User: The target is DUF498 from Desulfonema limicola.

Target sequence: MKSPIIEAIQWGSMKLEGYPSGRDFMIYPGGAKSWDWNESNTSHEKGIQPKDIQFLIDKGAVNIVLATGMNSRLKVSDAAIEFLEKTGIEYCILSTEDAVKEYNRLASTIPVGGLFHTTC

Starting nanobody: QVQLVESGGGLVQPGRSLRLSCAASGYAYNFLAMAWYRQAPGKQRELVASIRSSGSTKYADSVKGRFTISRDNGKNTVYLQMNSLKPEDTAVYYCNVPAMDYWGQGTQVTVSS

This is the structural model for those sequences.
């Protein structure tokens, strides 16, 4: 299953190959969907949660890209870091602009998953 | 077809060294974390060492300072250099790709007088 390519990024909007533009995305092998922070209790204060990373892994991701926002204001929670270290999956944590570059580089070669936030 | 093939095990005296190799094929492993696990008879399989594509490494406390994991992406090979071997290091050693739950067949290491 191929991970969708990110075609464009700007403040508050991201365009994926084959999907309507959106602000927050979960992207995975074979698809993408809007990333609803309420489903996992994600916030700038609490950070990215393990549930959303598990979802990417369940979709077949073998490498995880976590975008922390355009100004890197979104943290990765301690629980999510512990989860990633326990699973042993390869991951990186980058500002959104850098995350898009790394994600697209990986997507050309492997089933990569990512969580993308296009504001703060 | 994905394959992980371990080699380099054997019978050695305490205090000696061995180098294990894991030849990987059938996938783009240089983008993935790789790991060595071991399992002694009657015990659970335990992590020995892991290495990320960045080169970042992690070791079990029982092997820190004695074992070194490394990778050669040009050869798609991961190594475990085992120095100062002890009888408690006796186990079957497995190569693993954590993200894909792929395991090699294992290679026996026996440390005994």
């Amino acid at each position: 299953m191929k991970s969708p390519i990110i075609e464009a990024i700007q403040w508050g909007s991201m365009k994926l190959e084959g999907y309507p533009s959106g602000r927050d995305f979960m992207i995975y092998p074979g698809g993408a969907k809007s990333w609803d922070w309420n489903e996992s209790n994600t916030s700038h204060e609490k950070g990215i949660q393990p549930k959303d990373i598990q979802f990417l892994i369940d979709k077949g991701a073998v490498n995880i890209v976590l975008a922390t926002g355009m100004n890197s204001r979104l943290k990765v929670s301690d629980a999510a870091i512990e989860f990633l270290e326990k699973t042993g999956i390869e991951y990186c944590i980058l500002s959104t602009e850098d995350a898009v570059k790394e994600y697209n580089r990986l997507a050309s070669t492997i089933p990569v998953g990512g969580l993308f936030h296009t504001t703060c | 077809q994905v394959q992980l093939v371990e080699s380099g095990g054997g019978l050695v005296q305490p205090g000696r060294s061995l180098r294990l190799s894991c030849a990987a094929s059938g996938y783009a492993y240089n983008f993935l974390a790789m790991a060595w696990y071991r399992q002694a008879p009657g015990k659970q399989r335990e992590l020995v060492a892991s290495i990320r594509s960045s080169g970042s490494t992690k070791y079990a406390d029982s092997v820190k300072g004695r074992f070194t994991i490394s990778r050669d992406n040009g050869k798609n090979t991961v190594y475990l250099q085992m120095n100062s071997l002890k009888p408690e290091d006796t186990a079957v050693y497995y190569c693993n790709v954590p993200a894909m739950d792929y395991w090699g067949q294992g290679t026996q290491v026996t440390v005994s007088s």

All structures and binding outcomes here are computed rather than measured.

What does A28F do?

Model: A28F is predicted to be advantageous. The starting nanobody has no reliable placement on the target, whereas with Phe28 in CDR1 (numbering each chain sequentially) it settles with the new ring against target Pro111. An aromatic ring offers proline much more nonpolar surface than alanine does, which may help anchor the loop. This design becomes the reference.

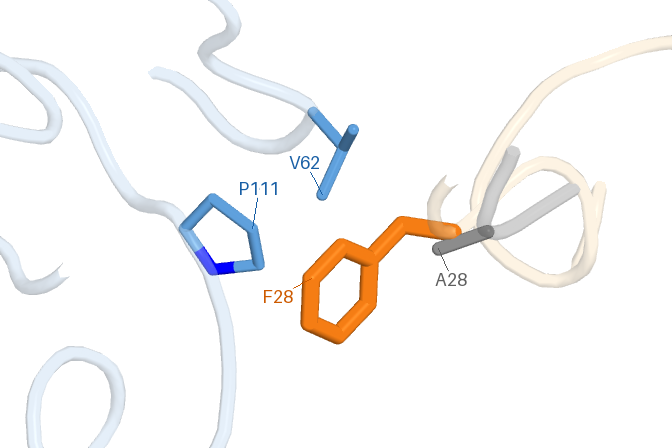
A28F near target Val62 and Pro111, with the old binder laid onto the new pose, the old side chain gray, the new one orange and target residues blue. Each close-up shows one of several predicted models, with close polar atoms joined by dashes; the text goes by what most predictions agree on, which may be fewer bonds.

User: What about F31L/A33M/A99P?

Model: The calculation strongly disfavors it. In the reference, CDR1's Phe31 rests on target Val62 and Ile110, Ala33 lies against target Gly88, and CDR3's Ala99 grazes target Ile57 and Thr87. The new design has no dependable pose. Losing the ring, crowding the glycine or stiffening CDR3 could each contribute, and none is kept.

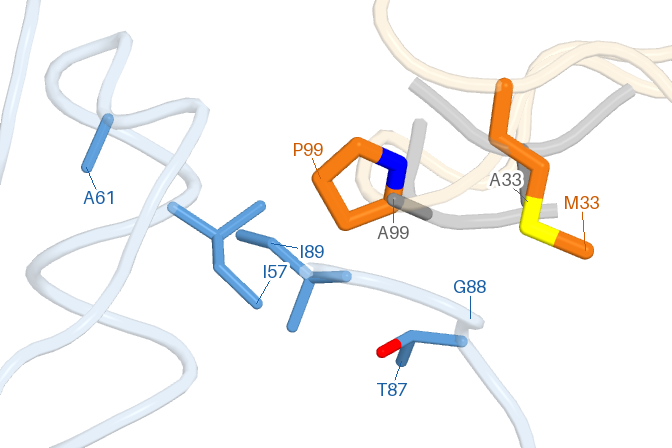
A99P and A33M with target Ile57, Ala61, Thr87, Gly88 and Ile89.

User: And A99P alone?

Model: Predicted binding is again greatly reduced. The light touch of Ala99 on target Ile57 and Thr87 gives way to no clear placement at all. Proline restricts the backbone and removes an amide hydrogen, which CDR3 may not accommodate in this sequence and pose. Ala99 stays.

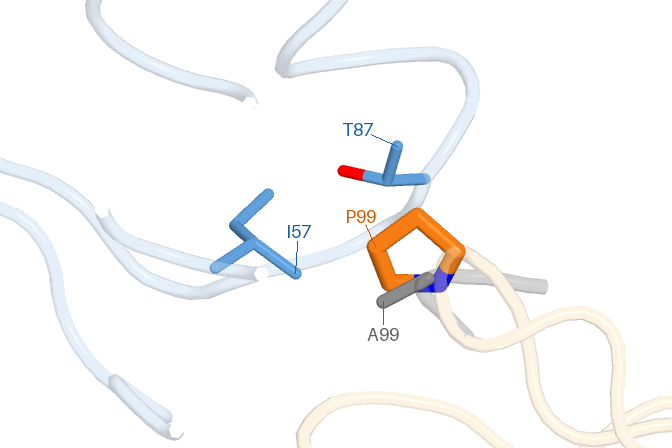
A99P, laid onto the earlier pose, with target Ile57 and Thr87.

User: How does F31D/S56R/P98V fare?

Model: It is predicted to bind much more tightly, and the nanobody shifts on the target. Where Phe31 lay on target Val62 and Ile110, Asp31 forms a salt bridge with target Arg105, packs against Leu106 and makes a backbone hydrogen bond with Asn63. In CDR2, Ser56 had no lasting contact, but Arg56 pairs with target Glu85. In CDR3, Pro98 touched target Thr87, while Val98 sits on Gly88 and Ile89.

The shift also brings binder Tyr27 and Leu32 onto target Ile110 and moves a hydrogen bond of binder Arg52 from the backbone of target Gly88 to that of Ile89. Binder Phe28 leaves target Pro111, and binder Ala33 loosens from target Gly88. Complementary charges and new nonpolar packing plausibly explain the gain, though no single substitution can be credited. All three enter the reference.

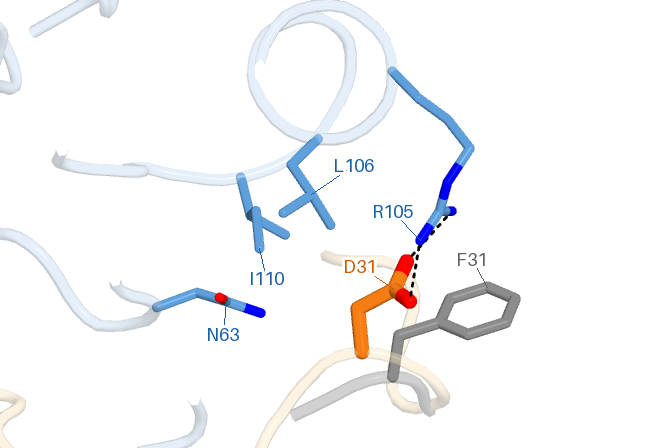
F31D with target Asn63, Arg105, Leu106 and Ile110, the old binder laid onto the new pose.

User: What happens with Y27F/R56Q/V97Y?

Model: This combination is predicted to be very damaging. In the reference, CDR1's Tyr27 covers target Ile110 and Pro111, Arg56 pairs with target Glu85, and CDR3's Val97 meets target Val62. Afterwards, no convincing pose emerges. The design removes a hydroxyl and a charge and puts a large ring in a small residue's place, so the cause is unresolved. The reference stands.

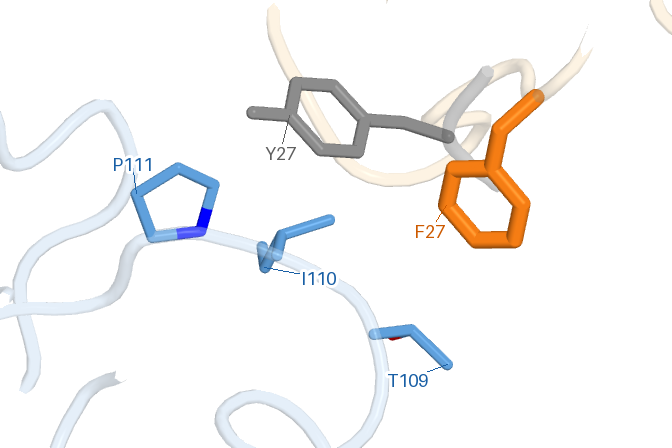
Y27F, laid onto the earlier pose, with target Thr109, Ile110 and Pro111.

User: What is the result of A99P/D101N?

Model: Predicted binding is improved. Ala99 touched only target Ile89, while Pro99 nestles among Ile57, Val62 and Ile89, a nonpolar patch suited to its compact ring. Position 101 in CDR3 makes no persistent contact as either Asp or Asn. Binder Lys58 loses a hydrogen bond to the backbone of target Lys86, and binder Val98 loses contact with target Ile89.

A99P was harmful earlier, so context matters: the shifted pose, the neighboring Val98 or the accompanying Asn101 may let proline fit. Both substitutions are carried forward.

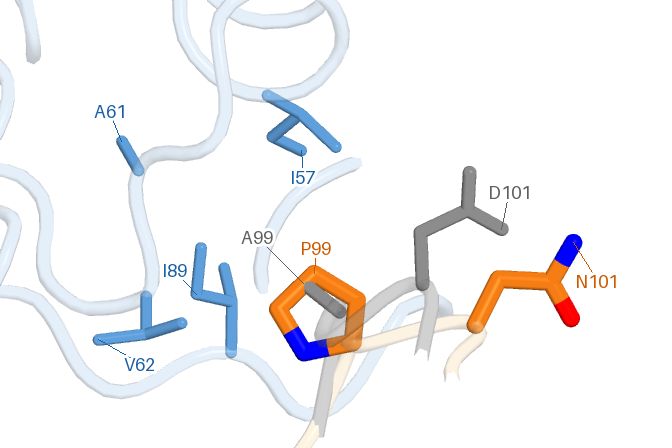
A99P and D101N with target Ile57, Ala61, Val62 and Ile89.

User: And Y29F?

Model: The calculation favors it. Neither Tyr29 nor Phe29 in CDR1 holds a steady contact with the target, so any effect is probably indirect. Binder Asp31 is no longer close to the like charge of target Glu102, which may ease repulsion, while binder Leu32 comes off target Val62. The contacts explain little beyond that. Phe29 joins the reference.

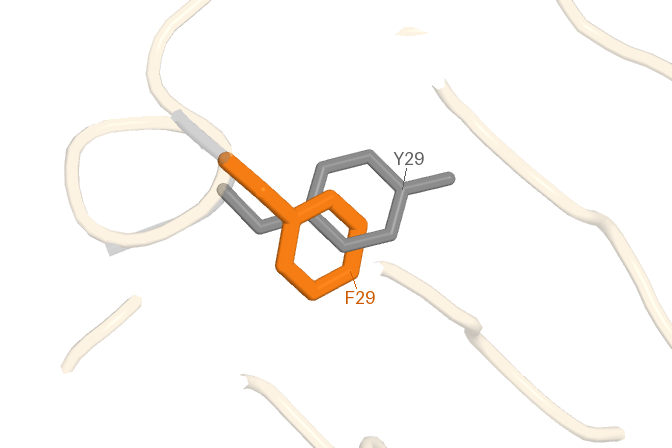
Y29F, with no target residue close enough to be drawn.

User: What does Y27L do?

Model: It is predicted to bind more weakly. Tyr27 spans target Ile110 and Pro111, but Leu27 reaches only Pro111. Binder Leu32 regains target Val62, apparently without making up the loss. A broad ring seems to cover this target loop better than a shorter branched chain, and Tyr27 is retained.

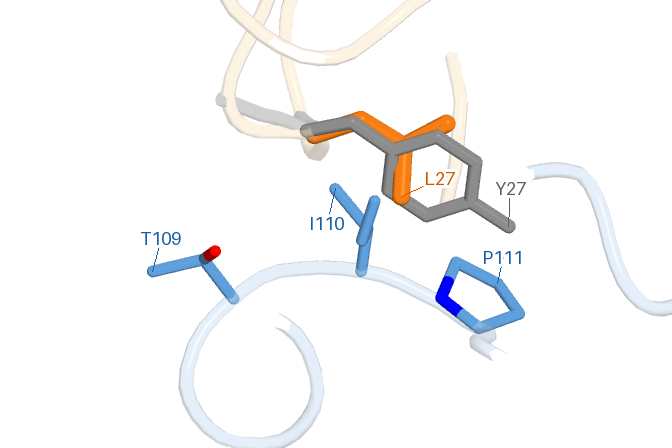
Y27L with target Thr109, Ile110 and Pro111.

User: How about A33Y/R52Y/V97S?

Model: These substitutions together are predicted to be severely harmful. In the reference, CDR2's Arg52 hydrogen-bonds to the backbone of target Leu84 and Ile89, forms a salt bridge with Glu85 and lies against Gly88 and Tyr91. Binder Ala33 skims target Gly88 and Glu90, and binder Val97 packs against target Val62. The new design cannot be placed with confidence. Losing the arginine's network is a plausible cause, but so are added bulk at 33 and lost nonpolar surface at 97. None is adopted.

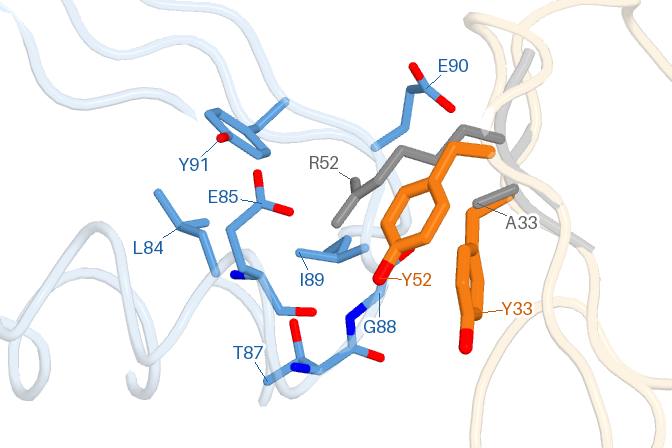
R52Y and A33Y, laid onto the earlier pose, with target Leu84, Glu85, Gly88, Ile89, Glu90 and Tyr91.

User: What about R52H by itself?

Model: Predicted binding falls sharply. His52 only rests against target Glu90, giving up the arginine's backbone hydrogen bonds, its salt bridge to Glu85 and its packing. Histidine is shorter and mostly neutral, so it probably cannot match the reach and charge of a guanidinium group that donates to several oxygens at once. Arg52 remains.

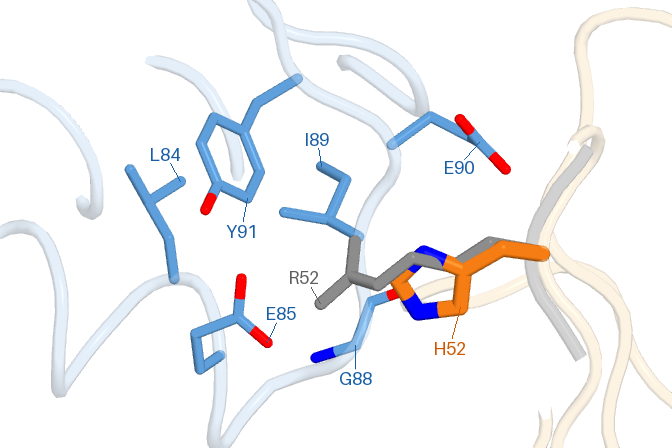
R52H with target Leu84, Glu85, Gly88, Ile89, Glu90 and Tyr91.

User: And R56M?

Model: R56M is predicted to be tolerated, with no clear gain. The salt bridge from Arg56 to target Glu85 becomes a faint touch from Met56. That charge pair seems to add little, perhaps because binder Arg52 already engages the same glutamate. The reference keeps Arg56.

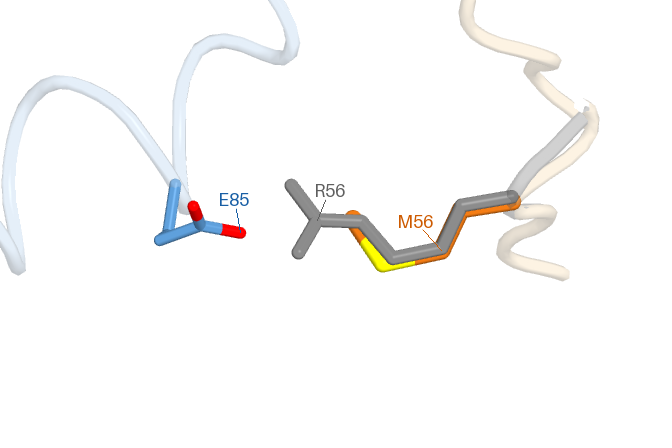
R56M with target Glu85.

User: How does P99L fare?

Model: It is heavily disfavored by the calculation. Leu99 still meets target Ile57 and Ile89 but loses proline's contact with Val62, and binder Phe28 comes away from target Thr109. Nonpolar character alone appears insufficient here, and proline's shape or backbone constraint may be what seats the loop. Pro99 is kept.

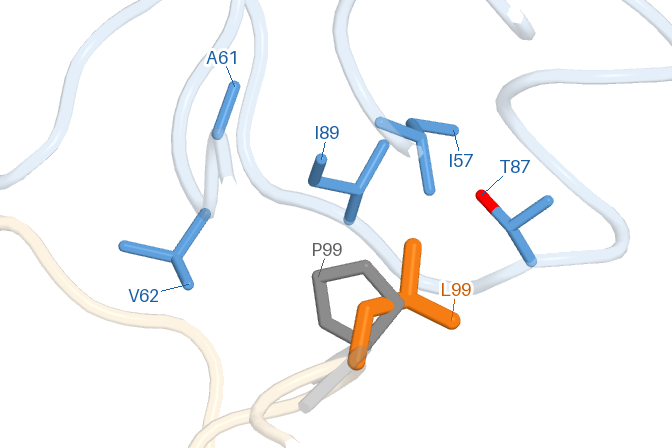
P99L with target Ile57, Ala61, Val62, Thr87 and Ile89.

User: What about P99Y?

Model: This design is predicted to bind far more weakly. Tyr99 keeps target Ile57 and Ile89 but trades Val62 for Thr87. Binder Tyr27 loses target Ile110, and binder Lys58 loses its hydrogen bond to the backbone of target Glu85 while gaining packing on Lys86. The larger ring may nudge the whole nanobody out of position. The reference is unchanged.

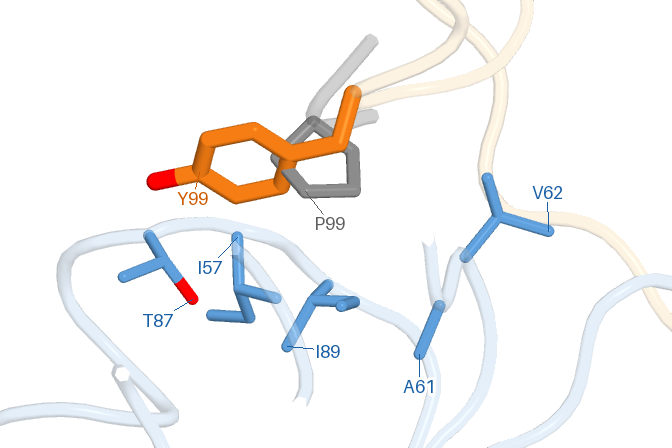
P99Y with target Ile57, Ala61, Val62, Thr87 and Ile89.

User: What happens with R56V/V97I?

Model: Predicted binding is essentially unchanged. Val56 gives up the salt bridge to target Glu85 and finds no stable partner, while Ile97 packs against target Val62 as Val97 did. Isoleucine preserves valine's branched, nonpolar character, which probably suits that contact. Neither substitution is carried forward.

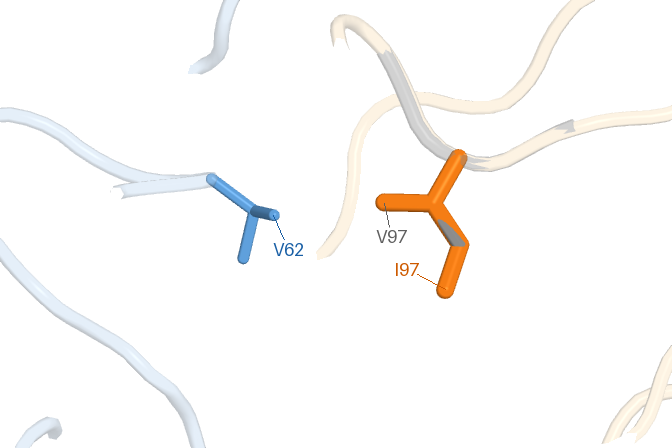
V97I with target Val62.

User: And A33S/P99W?

Model: The pair is predicted to be highly damaging. Where Ala33 hardly reached the target, Ser33 hydrogen-bonds to the backbone of Gly88 and Glu90 and to the Glu90 side chain. Trp99 packs against target Ile57, Thr87 and Ile89 and hydrogen-bonds to the Thr87 backbone, but loses proline's contact with Val62. Binder Tyr27 also leaves target Ile110, and binder Asp31 again approaches target Glu102.

Extra hydrogen bonds do not guarantee a better prediction. The Leu99 and Tyr99 designs make tryptophan the likelier cause, although serine's own effect is unknown. Both are dropped.

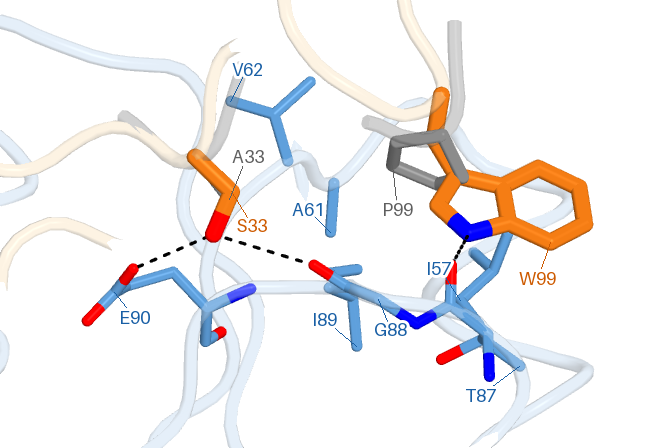
P99W and A33S with target Ile57, Val62, Thr87, Gly88, Ile89 and Glu90.

User: What does R56I do?

Model: It is predicted to be harmless but no better. Ile56 loses the salt bridge to target Glu85 and makes no regular contact in its place. As with methionine and valine, the charge appears dispensable. Arg56 stays in the reference.

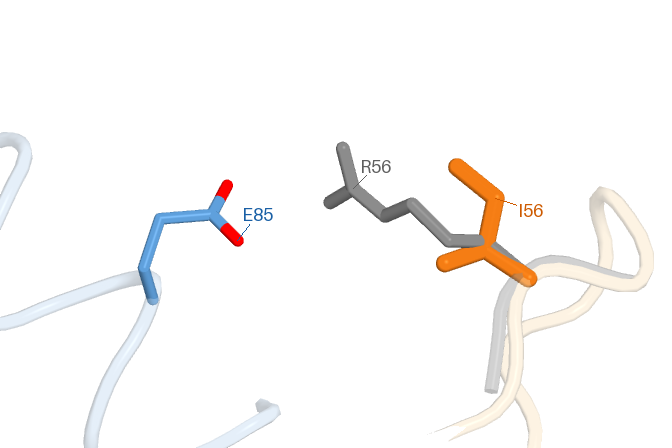
R56I with target Glu85.

User: How about V98E?

Model: The calculation disfavors it by a wide margin. Val98 lies against target Gly88 and Ile89, whereas Glu98 touches only Gly88. Binder Arg52 also loses its hydrogen bond to the backbone of target Leu84, and binder Pro99 slips off target Val62. A carboxylate with no positive partner is probably costly on this nonpolar surface and seems to disturb the surrounding contacts. Val98 is retained.

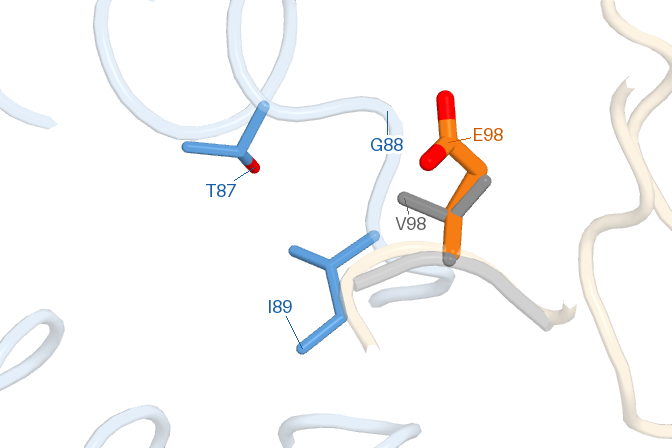
V98E with target Thr87, Gly88 and Ile89.

User: Which design is best overall, and what does this target want from a binder?

Model: The best is A28F/Y29F/F31D/S56R/P98V/A99P/D101N, which has a confidently modelled interface and is predicted to bind much more tightly than the starting nanobody.

Final sequence: QVQLVESGGGLVQPGRSLRLSCAASGYFFNDLAMAWYRQAPGKQRELVASIRSSGRTKYADSVKGRFTISRDNGKNTVYLQMNSLKPEDTAVYYCNVVPMNYWGQGTQVTVSS

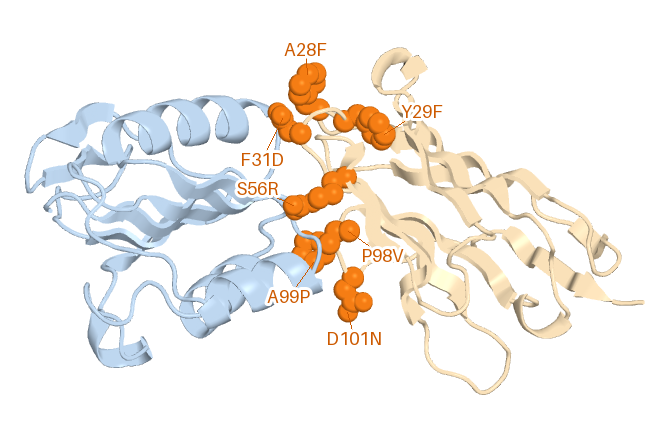
The final complex, with the target pale blue, the binder pale orange and side chains that differ from the start as orange spheres.

The predictions favor a nonpolar CDR3 over target Ile57, Val62, Gly88 and Ile89. That means valine or isoleucine at binder position 97, valine at 98 and, in this setting, proline at 99, with Met100 also resting on target Val62.

In CDR2, they favor the long, positive Arg52 reaching target Glu85 and the nearby backbone. Binder Ser53 adds hydrogen bonds to target Glu90, and binder Lys58 to the backbone of target Glu85 and Lys86, though neither is varied. Position 56 is permissive despite its salt bridge.

In CDR1, the favored design places aromatic Tyr27 on target Ile110 and Pro111, Phe28 on target Thr109, Leu32 on target Ile110 and acidic Asp31 opposite target Arg105. Phenylalanine is preferred to tyrosine at 29, probably indirectly.

The predictions argue against leucine at 27, histidine at 52, a negative charge at 98 and larger side chains in place of Pro99. They also caution against trading a close fit for extra hydrogen bonds, or assuming that a substitution behaves alike in every background.